# Side-chain changes in a nanobody designed against PurS

The target was PurS from Actinomycetota, a subunit of the purine biosynthesis enzyme phosphoribosylformylglycinamidine synthase.

Target sequence: MPTILVEVMPKAELLDPQGKAVSGALTRLGKSEFTDVRIGKRFELTVDGPITDAIRADVQHIADEILSNSVIEDVVAITYPEAE

Starting nanobody sequence: EVQLVESGGGLVQPGGSLRLSCAASGRNANFFIMAWYRQAPGKGRELVAGITHGGGTLYADSVKGRFTISRDNAKNTLYLQMNSLRPEDTAVYYCVADFDYRLNSGTLRISPRAYWGQGTLVTVSS

A model of the two together, with the target as the first chain:
Amino acid sequence: MPTILVEVMPKAELLDPQGKAVSGALTRLGKSEFTDVRIGKRFELTVDGPITDAIRADVQHIADEILSNSVIEDVVAITYPEAE
Amino acid sequence: EVQLVESGGGLVQPGGSLRLSCAASGRNANFFIMAWYRQAPGKGRELVAGITHGGGTLYADSVKGRFTISRDNAKNTLYLQMNSLRPEDTAVYYCVADFDYRLNSGTLRISPRAYWGQGTLVTVSS
């Protein structure tokens, strides 16, 4: 059963409190080479059957309306499992 | 069959403006990523700007503040408003569309199966 990957990140201009907390922890551990940390979501959508054009259209709507809040997040990647 | 047709290129003086359009037609032309690339004579193609279906945008550093990408999802049409044009903006501008993509730190990766238009020539010259 094929799996479609959708990745969602906070908008670059917005505060990412979880990422900021991790950056702070790294600085306190002496790992200040890491100047920024940002945290997002990865969704793995498993499809029963082949990936059709209709499924691609559905993924578009799902990513925009269900998997992300378009006010504060961007869909930064969609990856289909087909090999060349 | 999906087709991308660019329009709006032409000759313009430095400091001038042009608006490029790209009409996408065909079944399932609701692309998740659309972008403009350009190719100057003797150079490789480079990304100018990209926009996701949800409205997330990406610009090359060389065009930030001067170019604005937008799309009309109902009409499957991509636009590029180019202001304050410079001679180094002279290139063939290509419309690109895909369902498979990744946006990383100011870069865009599209798949080998991306759809490309034929290009529209923009010449910025006195």

The site on PurS combined a helical face running from Asp53 to Asp64, a strand from Asp74 to Thr79, the loop residue Tyr80, and Glu7 on another strand. The 126-residue nanobody approached it with its three binding loops, CDR1, CDR2 and CDR3. Residues are numbered sequentially along each chain, without an antibody numbering scheme.

Each round mutated the working design, meaning the best variant so far. All structures and binding changes described here were computational predictions, and none was observed experimentally.

## Round 1: Phe32 to Tyr and Gly56 to Arg

In CDR1, Phe32 lay against the target's Gln60, Ala63, Asp64, Val75 and Ile78, while Gly56 in CDR2 grazed its Asp74. Judged against the starting design, the pair conferred improved predicted binding, and both were kept.

Tyr32 hydrogen-bonded to target Asp64. Binder Arg56 formed a salt bridge with target Asp74 and a hydrogen bond to the Val75 backbone. Supplying partners for two carboxylates plausibly helped, although the contributions could not be separated.

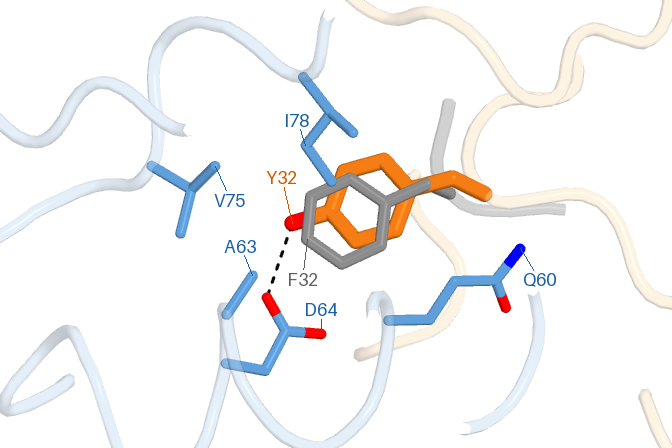
Phe32 to Tyr, with the old side chain gray, the new one orange, and target Gln60, Ala63, Asp64, Val75 and Ile78 blue. These views use one predicted model apiece and draw its polar contacts as dashes; some don't hold up in repeat predictions, and the text doesn't count them.

## Round 2: Asp100 to Glu

Asp100 in CDR3 rested on target Tyr80 and hydrogen-bonded to its backbone. Glutamate was predicted to render the binder less potent at binding, so aspartate stayed.

Glu100 kept both contacts and also reached target Thr79, but binder Arg113 lost its hydrogen bond to the Tyr80 backbone. The extra methylene may have disturbed a close local fit.

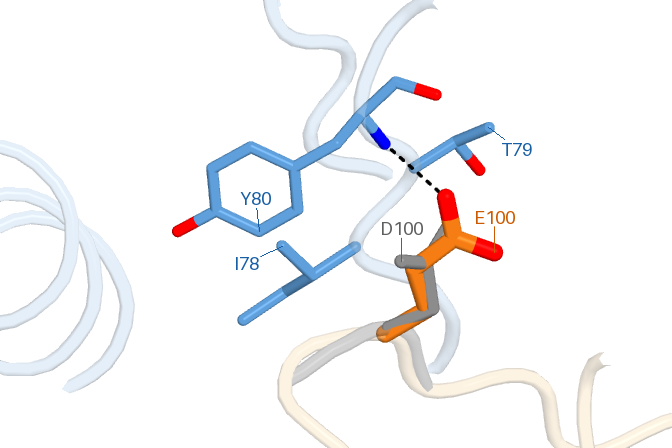
Asp100 to Glu, beside target Ile78, Thr79 and Tyr80.

## Round 3: Arg56 to Ile

Binder Arg56 paired with target Asp74 and bonded to the Val75 backbone. After mutation to isoleucine, the binder was expected to hold the target more loosely, and arginine was retained.

Ile56 made no stable contact. A shorter, branched, uncharged side chain probably could neither reach Asp74 nor complement its charge.

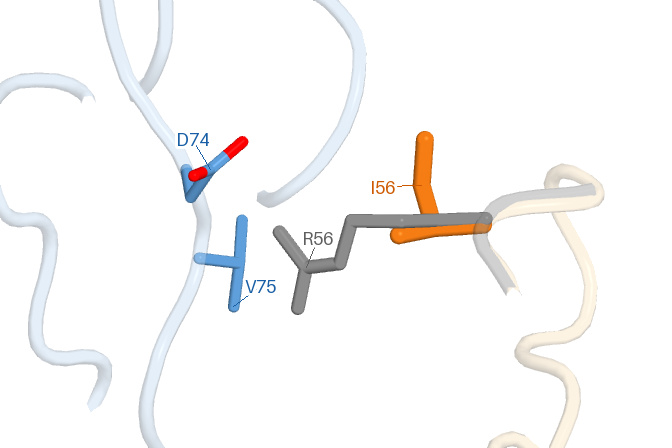
Binder Arg56 to Ile, with target Asp74 and Val75.

## Round 4: Arg27 to His and Tyr101 to Trp

Arg27 in CDR1 only brushed target Asp53, whereas Tyr101 in CDR3 lay along the target strand from Val75 to Ile78. Following both mutations, the modelled binder bound more weakly, and neither was kept.

His27 remained peripheral and Trp101 preserved the strand contacts. Elsewhere, hydrogen bonds to target Val75 and Thr79 disappeared, one to Asp64 appeared, and binder Arg113 approached the like-charged target Arg56. The bulky indole may have shifted the loops, but its effect was not isolated.

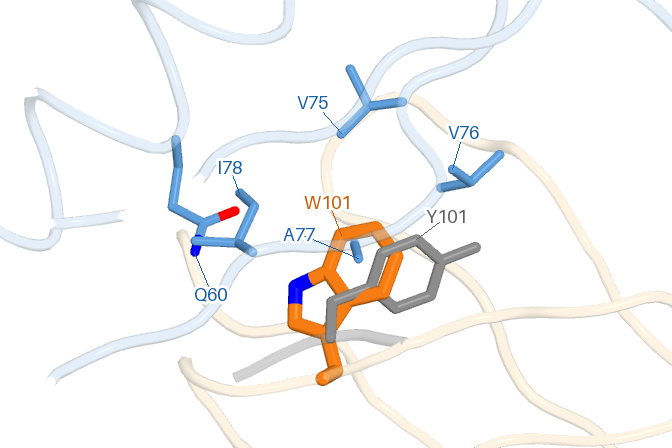
Tyr101 to Trp, with target Gln60 and Val75 through Ile78.

## Round 5: Tyr32 to Asn

Tyr32 contacted the target's Gln60, Asp64 and Ile78, with a hydrogen bond to Asp64. The asparagine variant lost predicted affinity and was set aside.

Asn32 still touched Gln60 and Ile78 but missed Asp64, and binder Tyr101 lost its packing against target Val75 through Ala77. An aromatic ring here probably both spanned the gap and supported CDR3.

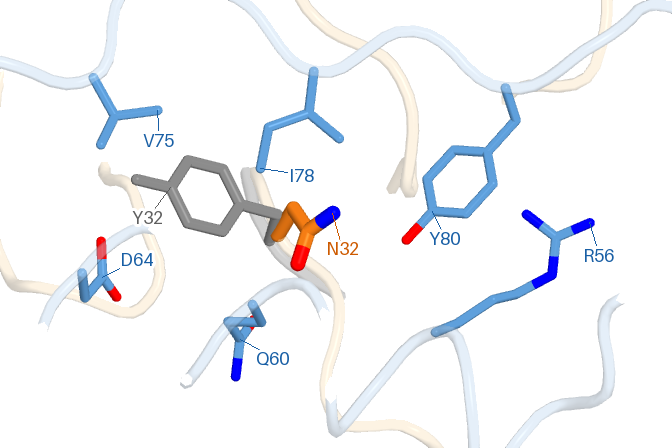
Tyr32 to Asn, among target residues including Gln60, Asp64 and Ile78.

## Round 6: Tyr101 to Phe

Tyr101 covered target Val75 through Ile78 and shared a backbone hydrogen bond with Ile78. Introduced into the working design, phenylalanine produced a gain in computed binding and was carried forward.

Phe101 made the same contacts. Around it, binder Tyr32 and Phe99 gained contacts with target Gln60 and binder His53 bonded to Asp64, while hydrogen bonds to target Val75 and Thr79 lapsed. This largely nonpolar patch may have preferred a ring with no hydroxyl to strip of water.

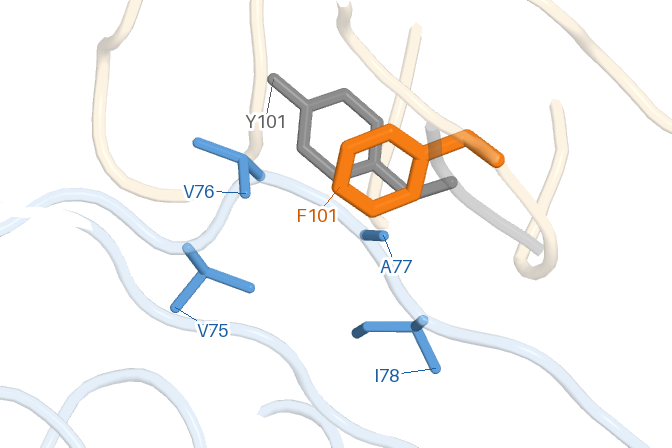
Tyr101 to Phe, against target Val75, Val76, Ala77 and Ile78.

## Round 7: Arg102 to Tyr

Arg102 in CDR3 formed a salt bridge with target Glu7 and leaned on Ala77. Judged against the working design, tyrosine conferred greatly diminished predicted binding and was rejected.

Tyr102 only skimmed target Val76 and Ala77. The likely cost was the lost charge pair, for which the ring offered little packing in return.

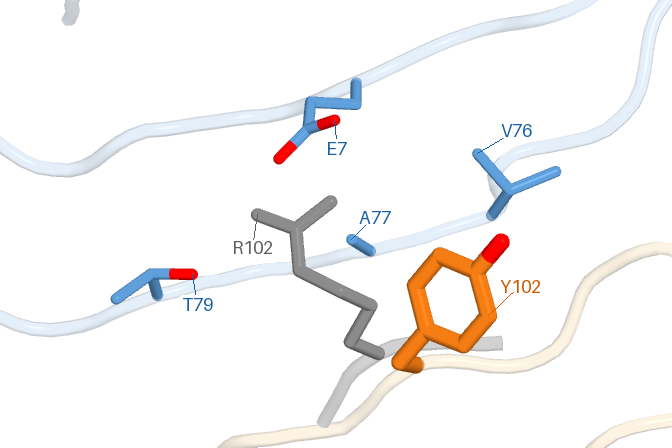
Arg102 to Tyr, with target Glu7, Val76, Ala77 and Thr79.

## Round 8: Asp100 to Leu

Asp100 still hydrogen-bonded to the backbone of target Tyr80. Leucine was predicted to render the binder far less potent at binding, and it was dropped.

The variant could not be placed reliably on the target, so its contacts were unknown. Leucine resembles aspartate in shape but has a nonpolar side chain, which suggested that polarity mattered here.

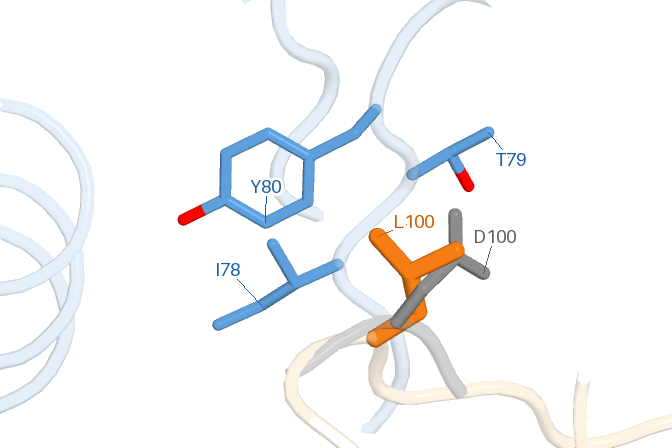
Asp100 to Leu, laid onto the earlier design's pose beside target Ile78, Thr79 and Tyr80.

## Round 9: Phe99 to Tyr and Arg102 to Tyr

Phe99 in CDR3 sat against target Gln60 and Tyr80, while Arg102 engaged target Glu7 and Ala77. After both mutations, the modelled binder held on far more loosely, and neither was adopted.

Tyr99 touched the target's Arg56 and Tyr80, and Tyr102 again lacked the salt bridge. Since Tyr102 alone had been very costly, this round said little about Tyr99.

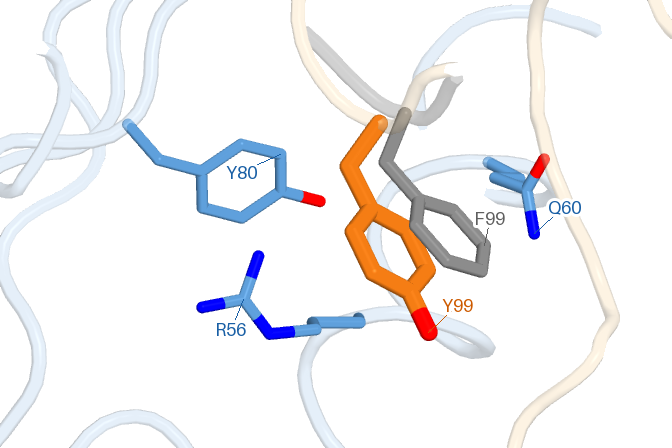
Phe99 to Tyr, near target Arg56, Gln60 and Tyr80.

## Round 10: Leu103 to Glu and Arg113 to Tyr

In CDR3, Leu103 met target Val76 through both packing and a backbone hydrogen bond, while Arg113 lightly touched target Tyr80 and Ala83. Following these mutations, the binder was expected to bind much more weakly, so both were discarded.

Glu103 kept the backbone bond but lost the packing, Tyr113 stayed marginal, and binder Phe101 no longer packed against target Ile78. A carboxylate beside valine on an acidic surface was a plausible cause, though Tyr113 could have contributed.

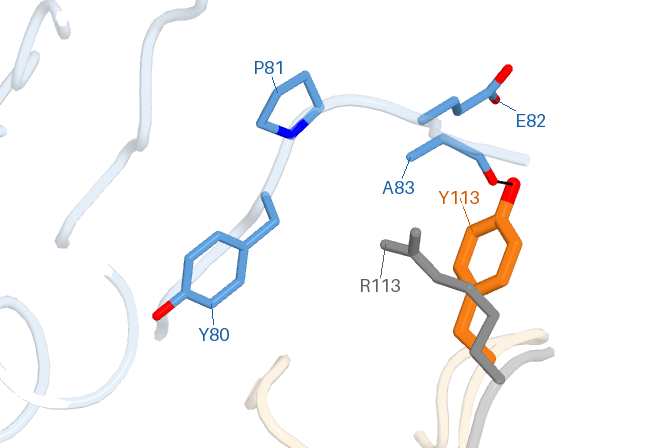
Arg113 to Tyr, with target Tyr80, Pro81, Glu82 and Ala83.

## Round 11: Asp100 to Glu and Arg102 to Tyr

Asp100 bonded to the target's Tyr80 backbone, and Arg102 paired with its Glu7. The double variant lost a great deal of predicted affinity, leaving the working design unchanged.

Glu100 kept the hydrogen bond and rested on Tyr80, while Tyr102 lay against target Ala77. Each mutation had been unfavorable alone, and their packing apparently could not replace the salt bridge.

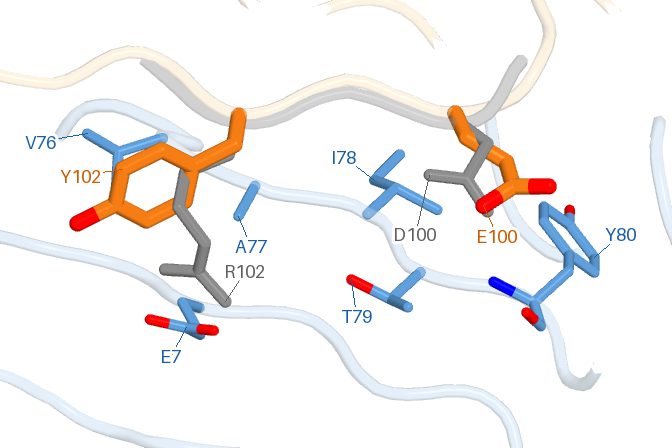
Asp100 to Glu and Arg102 to Tyr, with target Glu7 and Val76 through Tyr80.

## Round 12: His53 to Asp and Leu103 to Met

His53 in CDR2 hydrogen-bonded to target Asp64, and Leu103 held target Val76. Introduced into the working design, the pair produced a large loss in computed binding and was not kept.

No dependable model of the complex emerged. Repulsion between the new binder Asp53 and target Asp64 was a reasonable guess, but a cost from methionine could not be excluded.

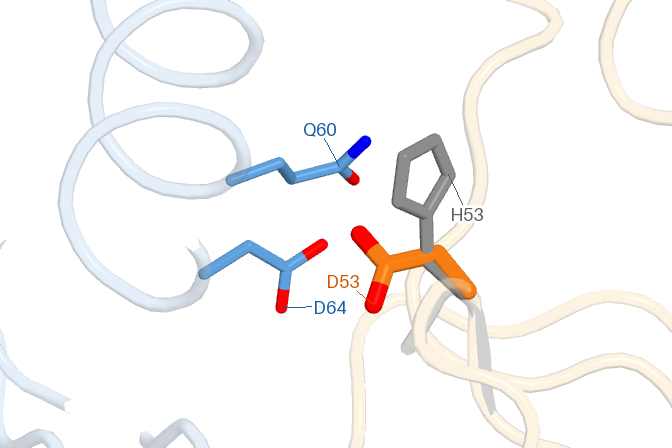
His53 to Asp, superimposed on the earlier design's pose near target Gln60 and Asp64.

## Round 13: Phe31 to Thr and Phe99 to Arg

Phe31 in CDR1 grazed target Gln60, and Phe99 contacted both Gln60 and Tyr80. Judged against the working design, the mutations conferred sharply diminished predicted binding, so both phenylalanines stayed.

The binding geometry was again uncertain. Arg99 might have brought positive charge too near target Arg56, or removing the Phe31 ring might have reshaped CDR1.

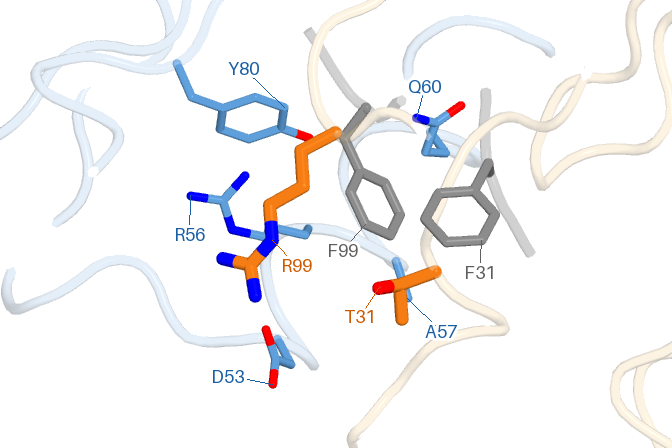
Phe99 to Arg and Phe31 to Thr, with target Asp53, Arg56, Ala57, Gln60 and Tyr80.

## Round 14: Arg56 to Met and Phe99 to Met

Binder Arg56 formed its salt bridge with target Asp74, while Phe99 rested on target Gln60 and Tyr80. Two methionines were predicted to leave the binder about equally potent at binding, and the working design stood.

Met56 packed against target Asp74 and Val76, and Met99 against target Arg56 and Gln60. Long, flexible side chains may have made up for the lost charge pair through packing, or one mutation may have offset the other.

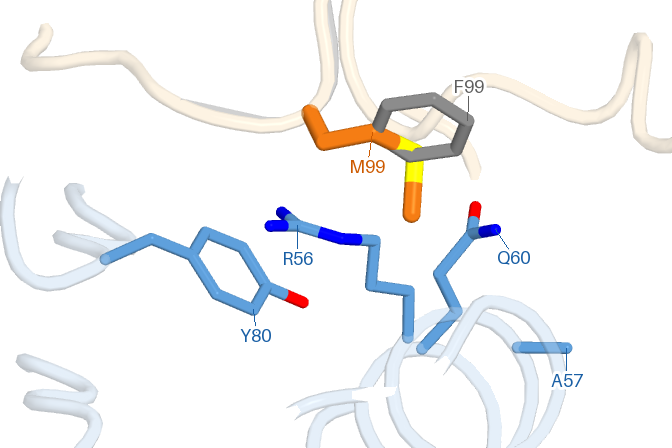
Phe99 to Met, among target Arg56, Ala57, Gln60 and Tyr80.

## Round 15: Gly54 to Leu

Gly54 in CDR2 scarcely reached target Asp64. After mutation to leucine, the modelled binder held on about as tightly as before, and glycine was retained.

Leu54 lay against Asp64, and binder Asp100 gained packing with target Thr79 and Tyr80. These additions brought no clear benefit, perhaps because a hydrocarbon is a poor partner for a carboxylate.

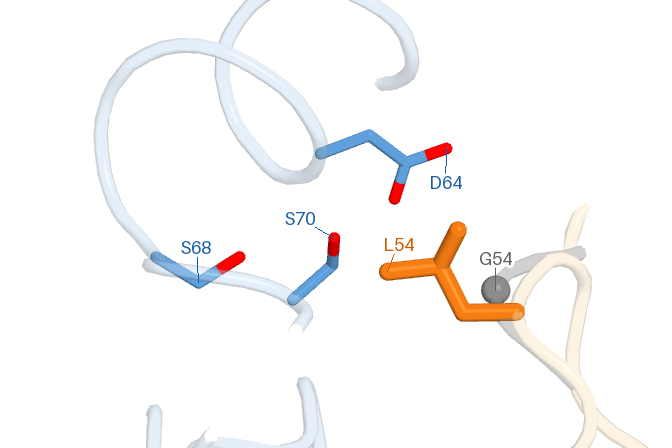
Gly54 to Leu, beside target Asp64, Ser68 and Ser70.

## Round 16: Asn30 to Asp and His53 to Asn

Asn30 in CDR1 hydrogen-bonded through its backbone to target Gln60, and His53 bonded to target Asp64. Following both mutations, the binder was predicted to bind more strongly, and both were kept.

Asp30 and Asn53 made the same bonds as their predecessors, and binder Asp100 regained packing against target Tyr80. The contacts did not clearly explain the gain, and neither mutation could be credited alone.

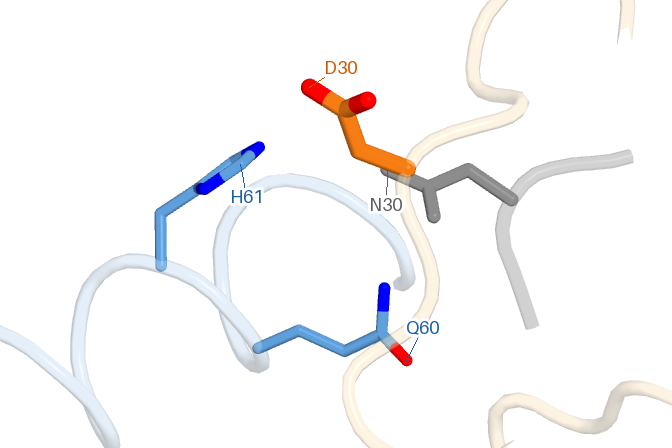
Asn30 to Asp, next to target Gln60 and His61.

## The final design

The best design came from round 16, and its predicted binding was far better than that of the start. It carried Asn30 to Asp, Phe32 to Tyr, His53 to Asn, Gly56 to Arg and Tyr101 to Phe.

Final sequence: EVQLVESGGGLVQPGGSLRLSCAASGRNADFYIMAWYRQAPGKGRELVAGITNGGRTLYADSVKGRFTISRDNAKNTLYLQMNSLRPEDTAVYYCVADFDFRLNSGTLRISPRAYWGQGTLVTVSS

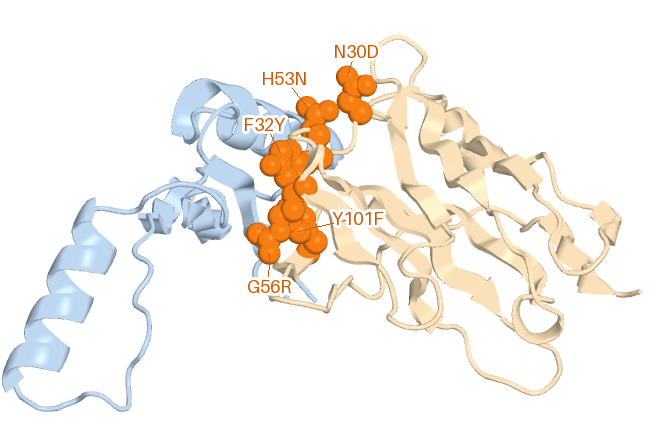
The final complex, with the target pale blue, the binder pale orange, and side chains that differ from the start as orange spheres.

## What PurS wanted from a binder

The predictions favored a CDR3 laid along the target strand, with binder residues 101 and 103 making backbone hydrogen bonds to target Ile78 and Val76. Phenylalanine suited position 101 better than tyrosine, and leucine supplied nonpolar packing at 103. Single mutations argued most strongly for binder Arg102, opposite target Glu7, and the short, polar Asp100, beside target Tyr80.

Against the helix, the favored binder had an aromatic residue at 32, a hydrophobic one at 99, and a neutral hydrogen-bonding one at 53 facing target Asp64, with Asn53 favored in combination with Asp30. Binder position 56 appeared to need enough length to reach target Asp74: arginine served, and methionine was tolerated alongside Met99.

The predictions disfavored trading the charge at 102 for a ring, lengthening 100 or making it nonpolar, and shortening 32 or 56. Paired mutations gave less certain warnings against acids at 53 and 103, arginine at 99 and tryptophan at 101. Added contact alone, as with Leu54, was not enough to improve predicted binding.